The starting design is a nanobody that sits against a mostly helical face of the small ribosomal subunit protein bS20 from Gammaproteobacteria, a protein that binds 16S ribosomal RNA. Both the structures and the shifts in binding described here are computed by a model that scores predicted interfaces; none has been measured. Residues are numbered sequentially along each chain, so nanobody numbers do not follow an antibody scheme.

Target sequence: MANTAQARKRVRQADTRRLRNMSQNSSMRTIIKKFNKMIESNMIKEAKEFFTDVVKKVDTMVTKKLIHLNRASRLKSRLSKKLAAHSSK

Starting nanobody sequence: QVQLVESGGRLVQTGGSLRLSCAASGDVSKIGDMGWFRQAPGKEREFVAAIEVQFEFPYYADSVAGRFTISRDNAKNTVALQMNSLKPEDTAIYYCAAASESSPDEDWDYWGQGTQVTVSS

Computed backbone of the complex, before any changes:
């Protein structure tokens, strides 16, 4: 009886975690798309300010174990490089 | 264990266009980035373009930005490089490359055998 109730609780918790993870991944994709659009629209000052939020979100996803640390490091490096390349203008 | 196979390299004229394709097979679930490098005669291998596959973030070398477009087909584990406004200096062997999501640096873990692109004047 107790083990069955705990099993049902664990299923509910797993479903909640899965939905939250999908939402976090979708949010990250949206943030990256916004960042790219700022750069492509030559809104470099805005992109520089927004970059702080992007890095914070990437780091948060690592803390939540939603992405691997090394994937986050590579992503941050690529985002920073893209911003730097357009900032020289 | 990832295998990469390039296709599409050929002879084209200056100003022309060409599309390269790279198919990944094997343990593809752990790929973090896929992309392209090139090596011209007498030069070191250089980065061309890549895409981070989970968030679909494309990035390019300055020399090709605006002329080349990288895209990904998730259903086929395939990346494509659309090359427009080709110049003689784009002549090279083009290599598909992939990095594991867990790779600790800018190392690219897997490489194809290359496909020759020749741009004639």
């Amino acid at each position: 009886m107790a083990n069955t109730a705990q099993a049902r609780k664990r299923v509910r918790q797993a479903d909640t975690r899965r939905l939250r993870n999908m939402s976090q991944n979708s949010s990250m994709r949206t943030i990256i798309k916004k960042f790219n659009k700022m750069i492509e629209s030559n809104m470099i000052k805005e992109a520089k300010e927004f970059f702080t939020d992007v890095v914070k979100k990437v780091d948060t996803m690592v803390t939540k174990k939603l992405i691997h640390l090394n994937r986050a490091s590579r992503l941050k490096s690529r985002l920073s490089k893209k911003l730097a390349a357009h900032s020289s203008k | 264990q990832v295998q990469l196979v390039e296709s599409g390299g050929r002879l084209v004229q200056t100003g022309g266009s060409l599309r390269l394709s790279c198919a990944a097979s094997g343990d593809v679930s752990k790929i973090g980035d896929m992309g392209w490098f090139r090596q011209a005669p007498g030069k070191e291998r250089e980065f061309v373009a890549a895409i981070e596959v989970q968030f679909e973030f494309p990035y390019y070398a300055d020399s090709v930005a605006g002329r080349f477009t990288i895209s990904r087909d998730n259903a086929k584990n395939t990346v494509a490089l659309q090359m427009n406004s080709l110049k003689p200096e784009d002549t090279a062997i083009y290599y598909c490359a992939a990095a594991s999501e867990s790779s600790p640096d800018e190392d690219w873990d897997y490489w194809g055998q290359g496909t020759q692109v020749t741009v004639s004047s």

The target surface is strongly basic, with Arg29, Lys33, Arg71, Arg74, Arg78 and Lys82 surrounding a greasy strip formed by Met28, Ile32, Met61, Ile67 and Leu75. The nanobody answers both features. Its Asp33, in CDR1, forms a salt bridge with the target's Arg74. In CDR2, Glu52 and Glu56 pair with target Arg71 and Arg29, while Phe55 and Phe57 cover the greasy strip and Tyr59 lies on target Arg78. In CDR3, Glu101 forms a salt bridge with target Arg71, and the backbones of Ser100, Ser102 and Ser103 hydrogen-bond to the target's Arg74, Asn70 and Arg74, respectively.

The first design combines three replacements: Gly32 to Tyr, Phe55 to Arg and Ser102 to Pro. In the parent sequence, Gly32 only grazes the target's Arg71 and Arg74, Phe55 is buried against Met28, Ile32, Met61, Ile67 and Leu75, and Ser102 rests on His68 with a backbone hydrogen bond to Asn70. The combination is predicted to be strongly deleterious, and the parent is kept. The model finds no reliable placement for it, so there are no new contacts to read. One likely contributor is the positive charge that Arg55 brings to a greasy patch ringed by basic residues.

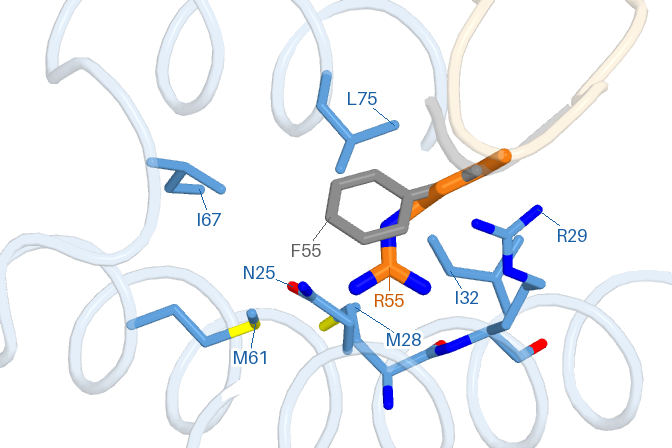
Phe55 to Arg, laid onto the parent's pose, with the old side chain gray, the new one orange, and target residues Asn25, Met28, Arg29, Ile32, Met61, Ile67 and Leu75 blue. These views use one predicted model apiece and draw its polar contacts as dashes; only those that persist from model to model count as bonds in the text.

The next design pairs Tyr59 to Lys with Ser100 to Thr. Tyr59 hydrogen-bonds to the target's Arg78 and lies against it; Ser100 offers a backbone hydrogen bond to target Arg74. This design underperforms the parent by a wide margin in silico and is set aside. Again no dependable interface emerges. Lys59 would place a positive charge near Arg78, which probably repels it, though the share owed to Thr100 is unknown.

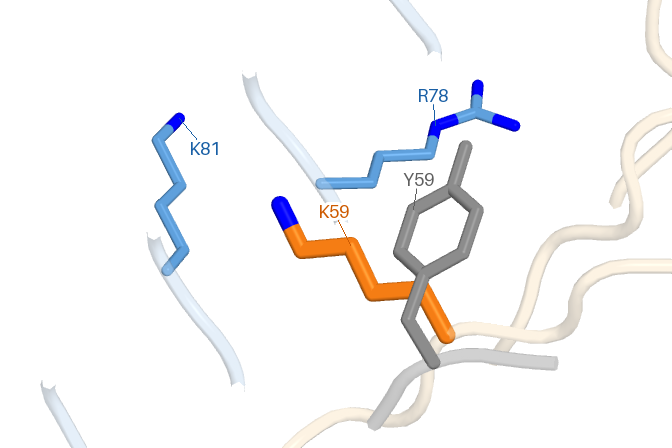
Tyr59 to Lys, with target residues Arg78 and Lys81.

A single replacement follows in CDR1: Gly32 to Ala. The glycine has no side chain and makes only marginal contact with the target's Arg71 and Arg74. The change is predicted to be beneficial, and the Ala32 design becomes the parent sequence. Ala32 now rests against target Arg71. The added methyl group probably fills a little space without disturbing the charged pairs around it.

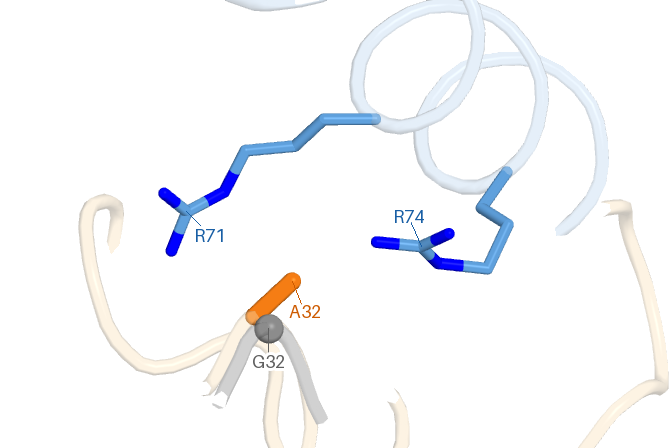
Gly32 to Ala, with target residues Arg71 and Arg74.

Two replacements come together next: Tyr59 to Gln and Pro104 to Glu. Tyr59 hydrogen-bonds to and covers target Arg78, while Pro104 sits at the edge of the target's Asn70 and Arg74. The pair is predicted to weaken binding, so the parent stands. Gln59 keeps both kinds of contact with Arg78, and Glu104 remains peripheral. Elsewhere, the nanobody's Asp33 gains a salt bridge with target Arg78, but its Asp105 loses one to the same residue. The smaller, non-aromatic Gln59 may cover Arg78 less well, but the listed contacts do not settle the matter.

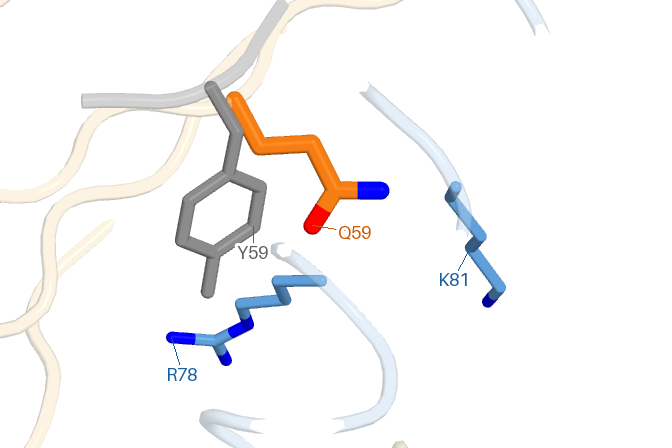
Tyr59 to Gln, with target residues Arg78 and Lys81.

The next design changes only Phe55 to Tyr. The phenylalanine lies on the target's Met28, Arg29, Ile32, Met61, Ile67 and Leu75. The replacement is predicted to boost binding, and Tyr55 joins Ala32 in the parent sequence. Tyr55 keeps most of that packing, giving up Met61, and gains a hydrogen bond to target Asn25. The likely advantage is an aromatic ring that also carries a polar group where the greasy strip meets a polar residue.

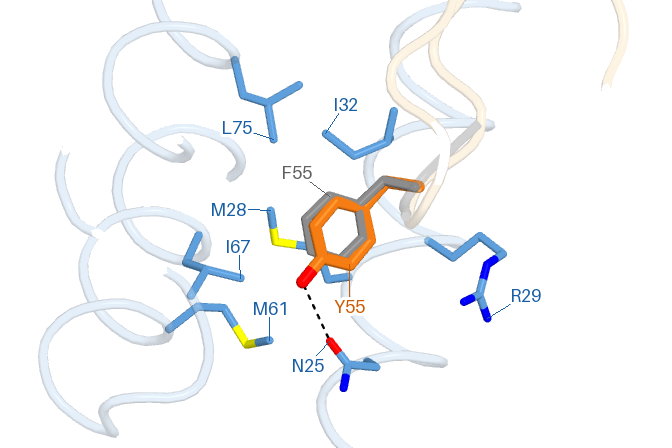
Phe55 to Tyr, with target residues Asn25, Met28, Arg29, Ile32, Met61, Ile67 and Leu75.

Position 32 returns with Ala32 to Glu. In the parent, Ala32 rests on the target's Arg71. With two target arginines close by, an acid looks plausible here, yet the design is predicted to destabilize the complex severely, and Ala32 stays. Glu32 does form salt bridges with target Arg71 and Arg74. At the same time, the nanobody's Glu101 loses its salt bridge, packing and backbone pairing with Arg71. The new acid appears to compete with an established one for the same partner.

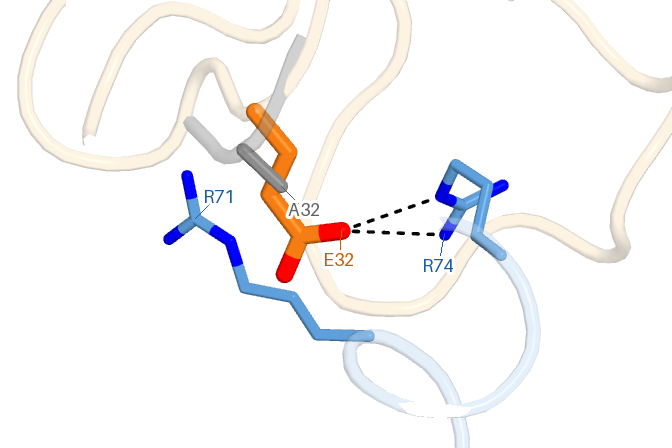
Ala32 to Glu, with target residues Arg71 and Arg74.

Three replacements appear together in the next design: Ile31 to Tyr, Glu52 to Tyr and Ser103 to Arg. Ile31 scarcely meets the target's Arg71, Glu52 forms a salt bridge with Arg71 and packs on Leu75, and Ser103 gives a backbone hydrogen bond to Arg74. The combination is predicted to diminish binding greatly, leaving the parent unchanged. No trustworthy pose results. Losing the negative charge of Glu52 opposite Arg71 is a plausible cause, but the three changes cannot be separated.

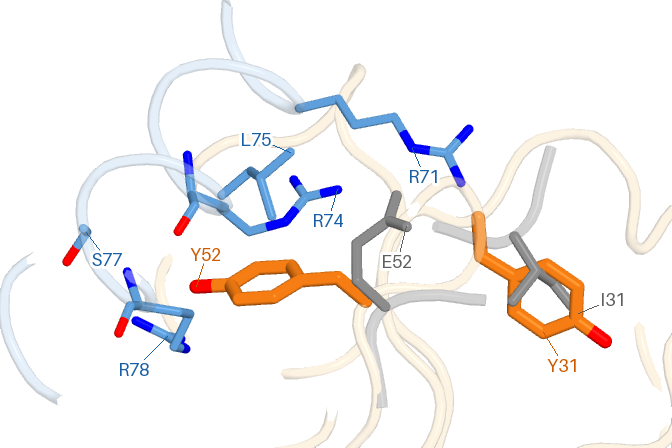
Glu52 to Tyr and Ile31 to Tyr, laid onto the parent's pose, with target residues Arg71, Arg74, Leu75, Ser77 and Arg78.

Another triple design carries Ala32 to Thr, Ser100 to Arg and Pro104 to Lys. Ala32 packs on the target's Arg71, Ser100 makes a backbone hydrogen bond to Arg74, and Pro104 lies at the margin near Asn70 and Arg74. Together they are predicted to strengthen binding, and all three enter the parent sequence. Thr32 keeps its packing and adds a hydrogen bond to target Arg74; Arg100 retains the backbone bond, and Lys104 stays marginal. The small, polar Thr32 may help, but no replacement can be credited alone, and the benefit of adding two basic residues beside a basic target is not explained by the contacts.

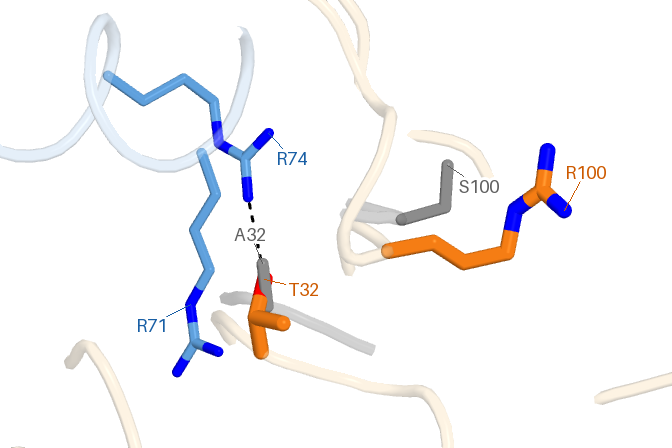
Ala32 to Thr and Ser100 to Arg, with target residues Arg71 and Arg74.

Next come Gln54 to Asp, Tyr55 to Gln and Glu101 to Trp. Gln54 hydrogen-bonds to the target's Arg71 and, through its backbone, to Arg29. Tyr55 bonds to Asn25 and packs across Met28, Arg29, Ile32, Arg71 and Leu75. Glu101 forms a salt bridge with Arg71 and also contacts His68 and Arg74. The design is predicted to be strongly deleterious, and the parent is retained. The model cannot place it with confidence. It removes both the aromatic ring at 55 and the acid at 101, either of which could matter.

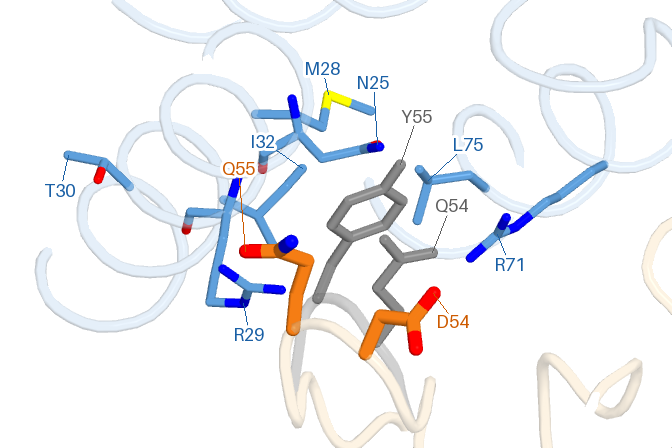
Tyr55 to Gln and Gln54 to Asp, laid onto the parent's pose, with target residues Asn25, Met28, Arg29, Thr30, Ile32, Arg71 and Leu75.

The following design joins Glu52 to Asp with Tyr55 to Phe. Glu52 forms a salt bridge with target Arg71; Tyr55 hydrogen-bonds to target Asn25 and packs on the greasy strip. The pair underperforms the parent in silico and is not carried forward. Asp52 preserves the salt bridge, and Phe55 still packs well, but the hydrogen bond to Asn25 is gone. That lost polar contact is a reasonable suspect, while the effect of the shorter acid remains open.

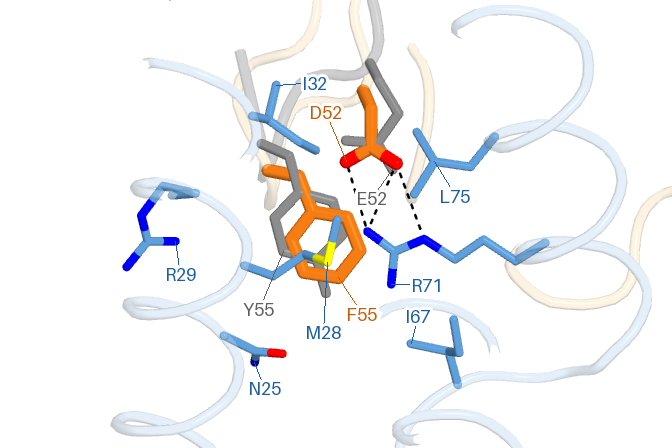
Tyr55 to Phe and Glu52 to Asp, with target residues Asn25, Met28, Arg29, Ile32, Ile67, Arg71 and Leu75.

Thr32 to Ala and Phe57 to Leu are combined next. Thr32 packs on the target's Arg71 and hydrogen-bonds to Arg74, while Phe57 spreads over Ile32, Asn36, Arg78, Leu79 and Lys82. The design is predicted to be deleterious, so the parent remains. Ala32 keeps its packing and gains a backbone hydrogen bond to Arg71, but Leu57 packs only on target Leu79. The smaller side chain at 57 probably leaves much of this surface uncovered, although the change at 32 may contribute.

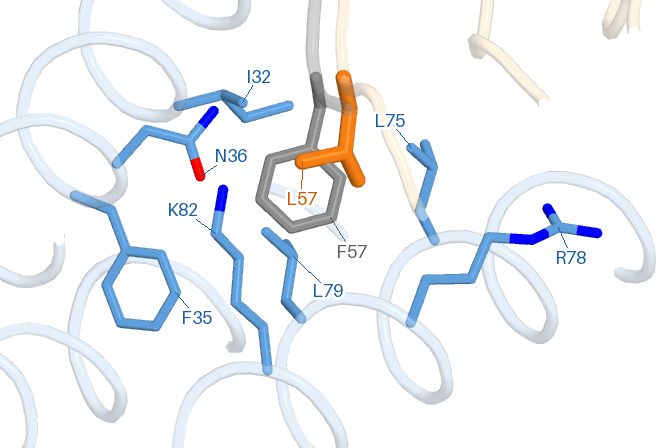
Phe57 to Leu, with target residues Ile32, Phe35, Asn36, Leu75, Arg78, Leu79 and Lys82.

A lone replacement, Tyr59 to Asp, puts an acid where the tyrosine packs on target Arg78. It is predicted to weaken binding, and Tyr59 is kept. Asp59 touches Arg78 and Lys81 and even forms a salt bridge with Lys81, while the nanobody's Tyr60 gains a backbone hydrogen bond to the same lysine. Here the new charge pair seems not to repay the loss of the aromatic ring.

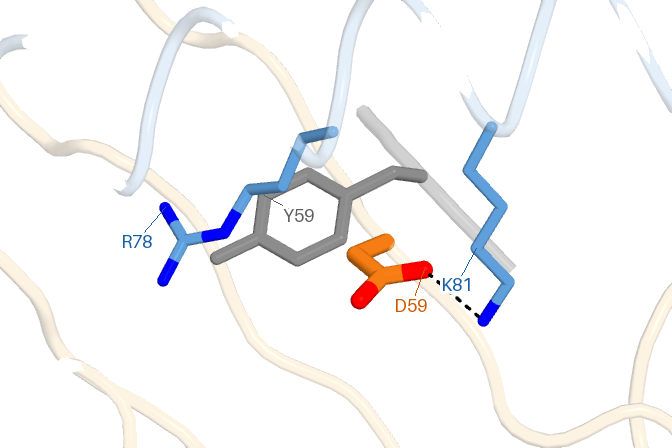
Tyr59 to Asp, with target residues Arg78 and Lys81.

Tyr55 to Phe now appears by itself. Tyr55 makes its hydrogen bond to the target's Asn25 and packs on Met28, Arg29, Ile32, Arg71 and Leu75. The replacement is predicted to diminish binding, and the parent keeps its tyrosine. Phe55 packs on Met28, Ile32, Met61, Ile67 and Leu75, among others, but has no hydrogen bond to Asn25. Greasy contact alone apparently does not make up for the missing polar group.

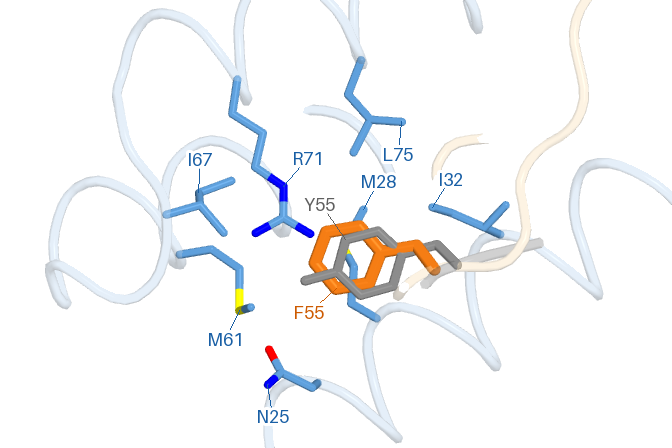
Tyr55 to Phe, with target residues Asn25, Met28, Ile32, Met61, Ile67, Arg71 and Leu75.

Two CDR2 acids change together in the next design: Glu52 to Ala and Glu56 to Met. Glu52 forms a salt bridge with the target's Arg71, and Glu56 forms one with Lys33. The loss is predicted to be large, and the parent sequence is unaltered. No reliable interface is found. Removing two negative charges facing a basic surface likely costs much of the attraction, though the pair does not show which acid matters more.

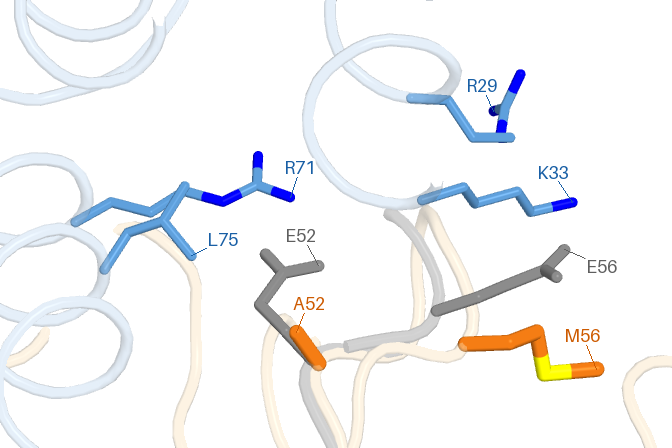
Glu52 to Ala and Glu56 to Met, laid onto the parent's pose, with target residues Arg29, Lys33, Arg71 and Leu75.

Pro58 to Glu is a single replacement at a position whose backbone hydrogen-bonds to the target's Lys82. It is predicted to be essentially neutral, and the parent keeps Pro58. Glu58 makes the same backbone hydrogen bond and no listed side-chain contact. Because the recorded interaction belongs to the backbone, the identity of the side chain probably matters little.

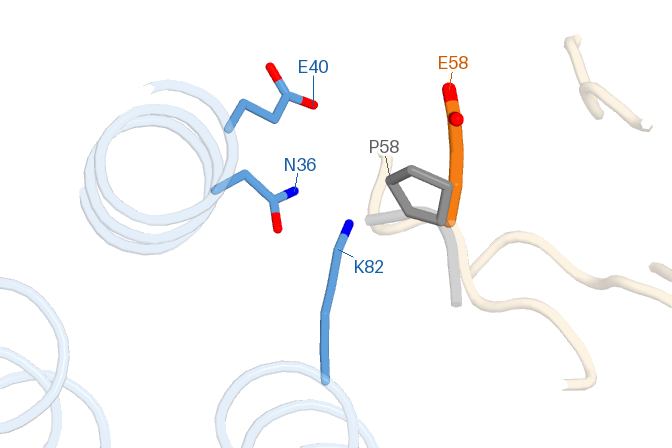
Pro58 to Glu, with target residues Asn36, Glu40 and Lys82.

In CDR3, Ser102 to Arg is coupled with Asp105 to Gly. Ser102 packs on the target's His68 and makes a backbone hydrogen bond to Asn70; Asp105 contacts Arg78 through both a salt bridge and a backbone hydrogen bond. The pair outperforms the parent in silico, and both replacements are carried forward. Arg102 keeps the serine's contacts and adds a hydrogen bond to target His68. Gly105 gives up the salt bridge but keeps the backbone bond. The longer, polar Arg102 may account for the gain, but the two effects are not isolated.

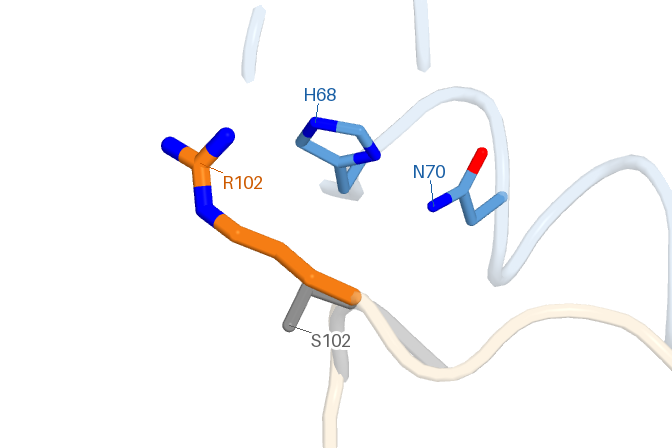
Ser102 to Arg, with target residues His68 and Asn70.

Trp108 to Ala alters a residue near the end of CDR3 that only brushes the target's Arg78. The replacement is predicted to destabilize the complex strongly, and Trp108 remains. The model no longer offers a confident arrangement. So slight a contact does not explain so large a loss; the bulky tryptophan may instead help support the nanobody's own loop.

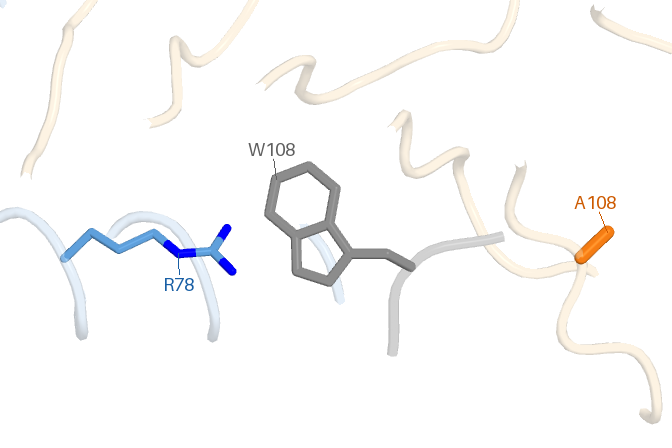
Trp108 to Ala, laid onto the parent's pose, with target residue Arg78.

The last design combines Thr32 to Gln, Tyr55 to Glu and Ser103 to Arg. Thr32 packs on the target's Arg71 and hydrogen-bonds to Arg74. Tyr55 bonds to Asn25 and packs on Met28, Arg29, Ile32 and Ile67, and Ser103 supplies a backbone hydrogen bond to Arg74. The combination is predicted to be strongly deleterious and is not adopted. It, too, lacks a credible pose. Glu55 would set a charge against greasy residues and remove the aromatic ring, a probable but unisolated cause.

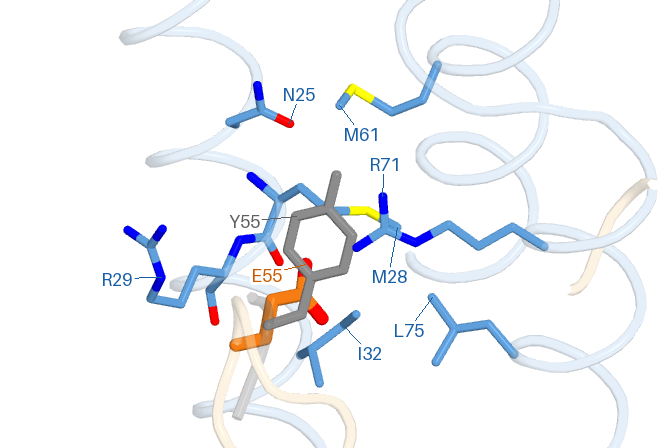
Tyr55 to Glu, laid onto the parent's pose, with target residues Asn25, Met28, Arg29, Ile32, Met61, Arg71 and Leu75.

The best design is therefore the parent that emerged from the Ser102 and Asp105 pair. It differs from the starting nanobody by Gly32 to Thr, Phe55 to Tyr, Ser100 to Arg, Ser102 to Arg, Pro104 to Lys and Asp105 to Gly, and is predicted to bind far better than the start.

Final nanobody sequence: QVQLVESGGRLVQTGGSLRLSCAASGDVSKITDMGWFRQAPGKEREFVAAIEVQYEFPYYADSVAGRFTISRDNAKNTVALQMNSLKPEDTAIYYCAAARERSKGEDWDYWGQGTQVTVSS

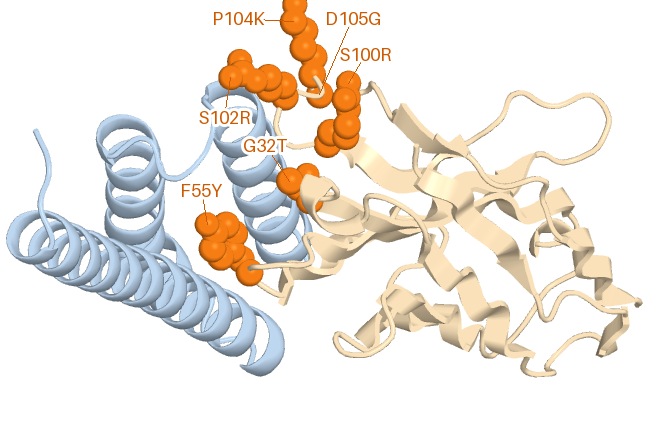
The whole final complex, with the target pale blue, the nanobody pale orange, and the side chains that differ from the start shown as orange spheres.

What this target wants, as far as the predictions show, is a set of well-placed acids around an aromatic core. Glu52 and Glu101 face target Arg71, Glu56 faces Lys33, and Asp33 reaches Arg74 and Arg78. Designs that remove the acid at 52, 56 or 101 all fare badly, though always alongside other changes. More acid is not automatically better: Glu32 and Asp59 each form new salt bridges, yet each is predicted to weaken binding when introduced alone.

The clearest preference is at nanobody position 55, where tyrosine is favored over phenylalanine in both directions of exchange. The site calls for an aromatic ring to cover the greasy strip and a polar group to meet target Asn25. Tyr59 is also favored, with aspartate worse on its own and glutamine or lysine worse in combination. Phe57 appears valuable for its broad coverage, but leucine there was seen only alongside a change at 32.

Position 32 favors a small side chain. Alanine improves on glycine by itself; threonine arrives in a beneficial group, so its own merit is less certain. In CDR3, Arg102 offers a hydrogen bond to target His68, but its benefit is tied to Gly105, just as those of Arg100 and Lys104 are tied to Thr32. Arg103 occurs only in poorly predicted combinations and is best treated with caution. Pro58 tolerates glutamate, while Trp108 should be kept despite its slight contact with the target. Overall, the predictions favor preserving the acids and aromatic rings first, then adding small or polar contacts that leave them undisturbed.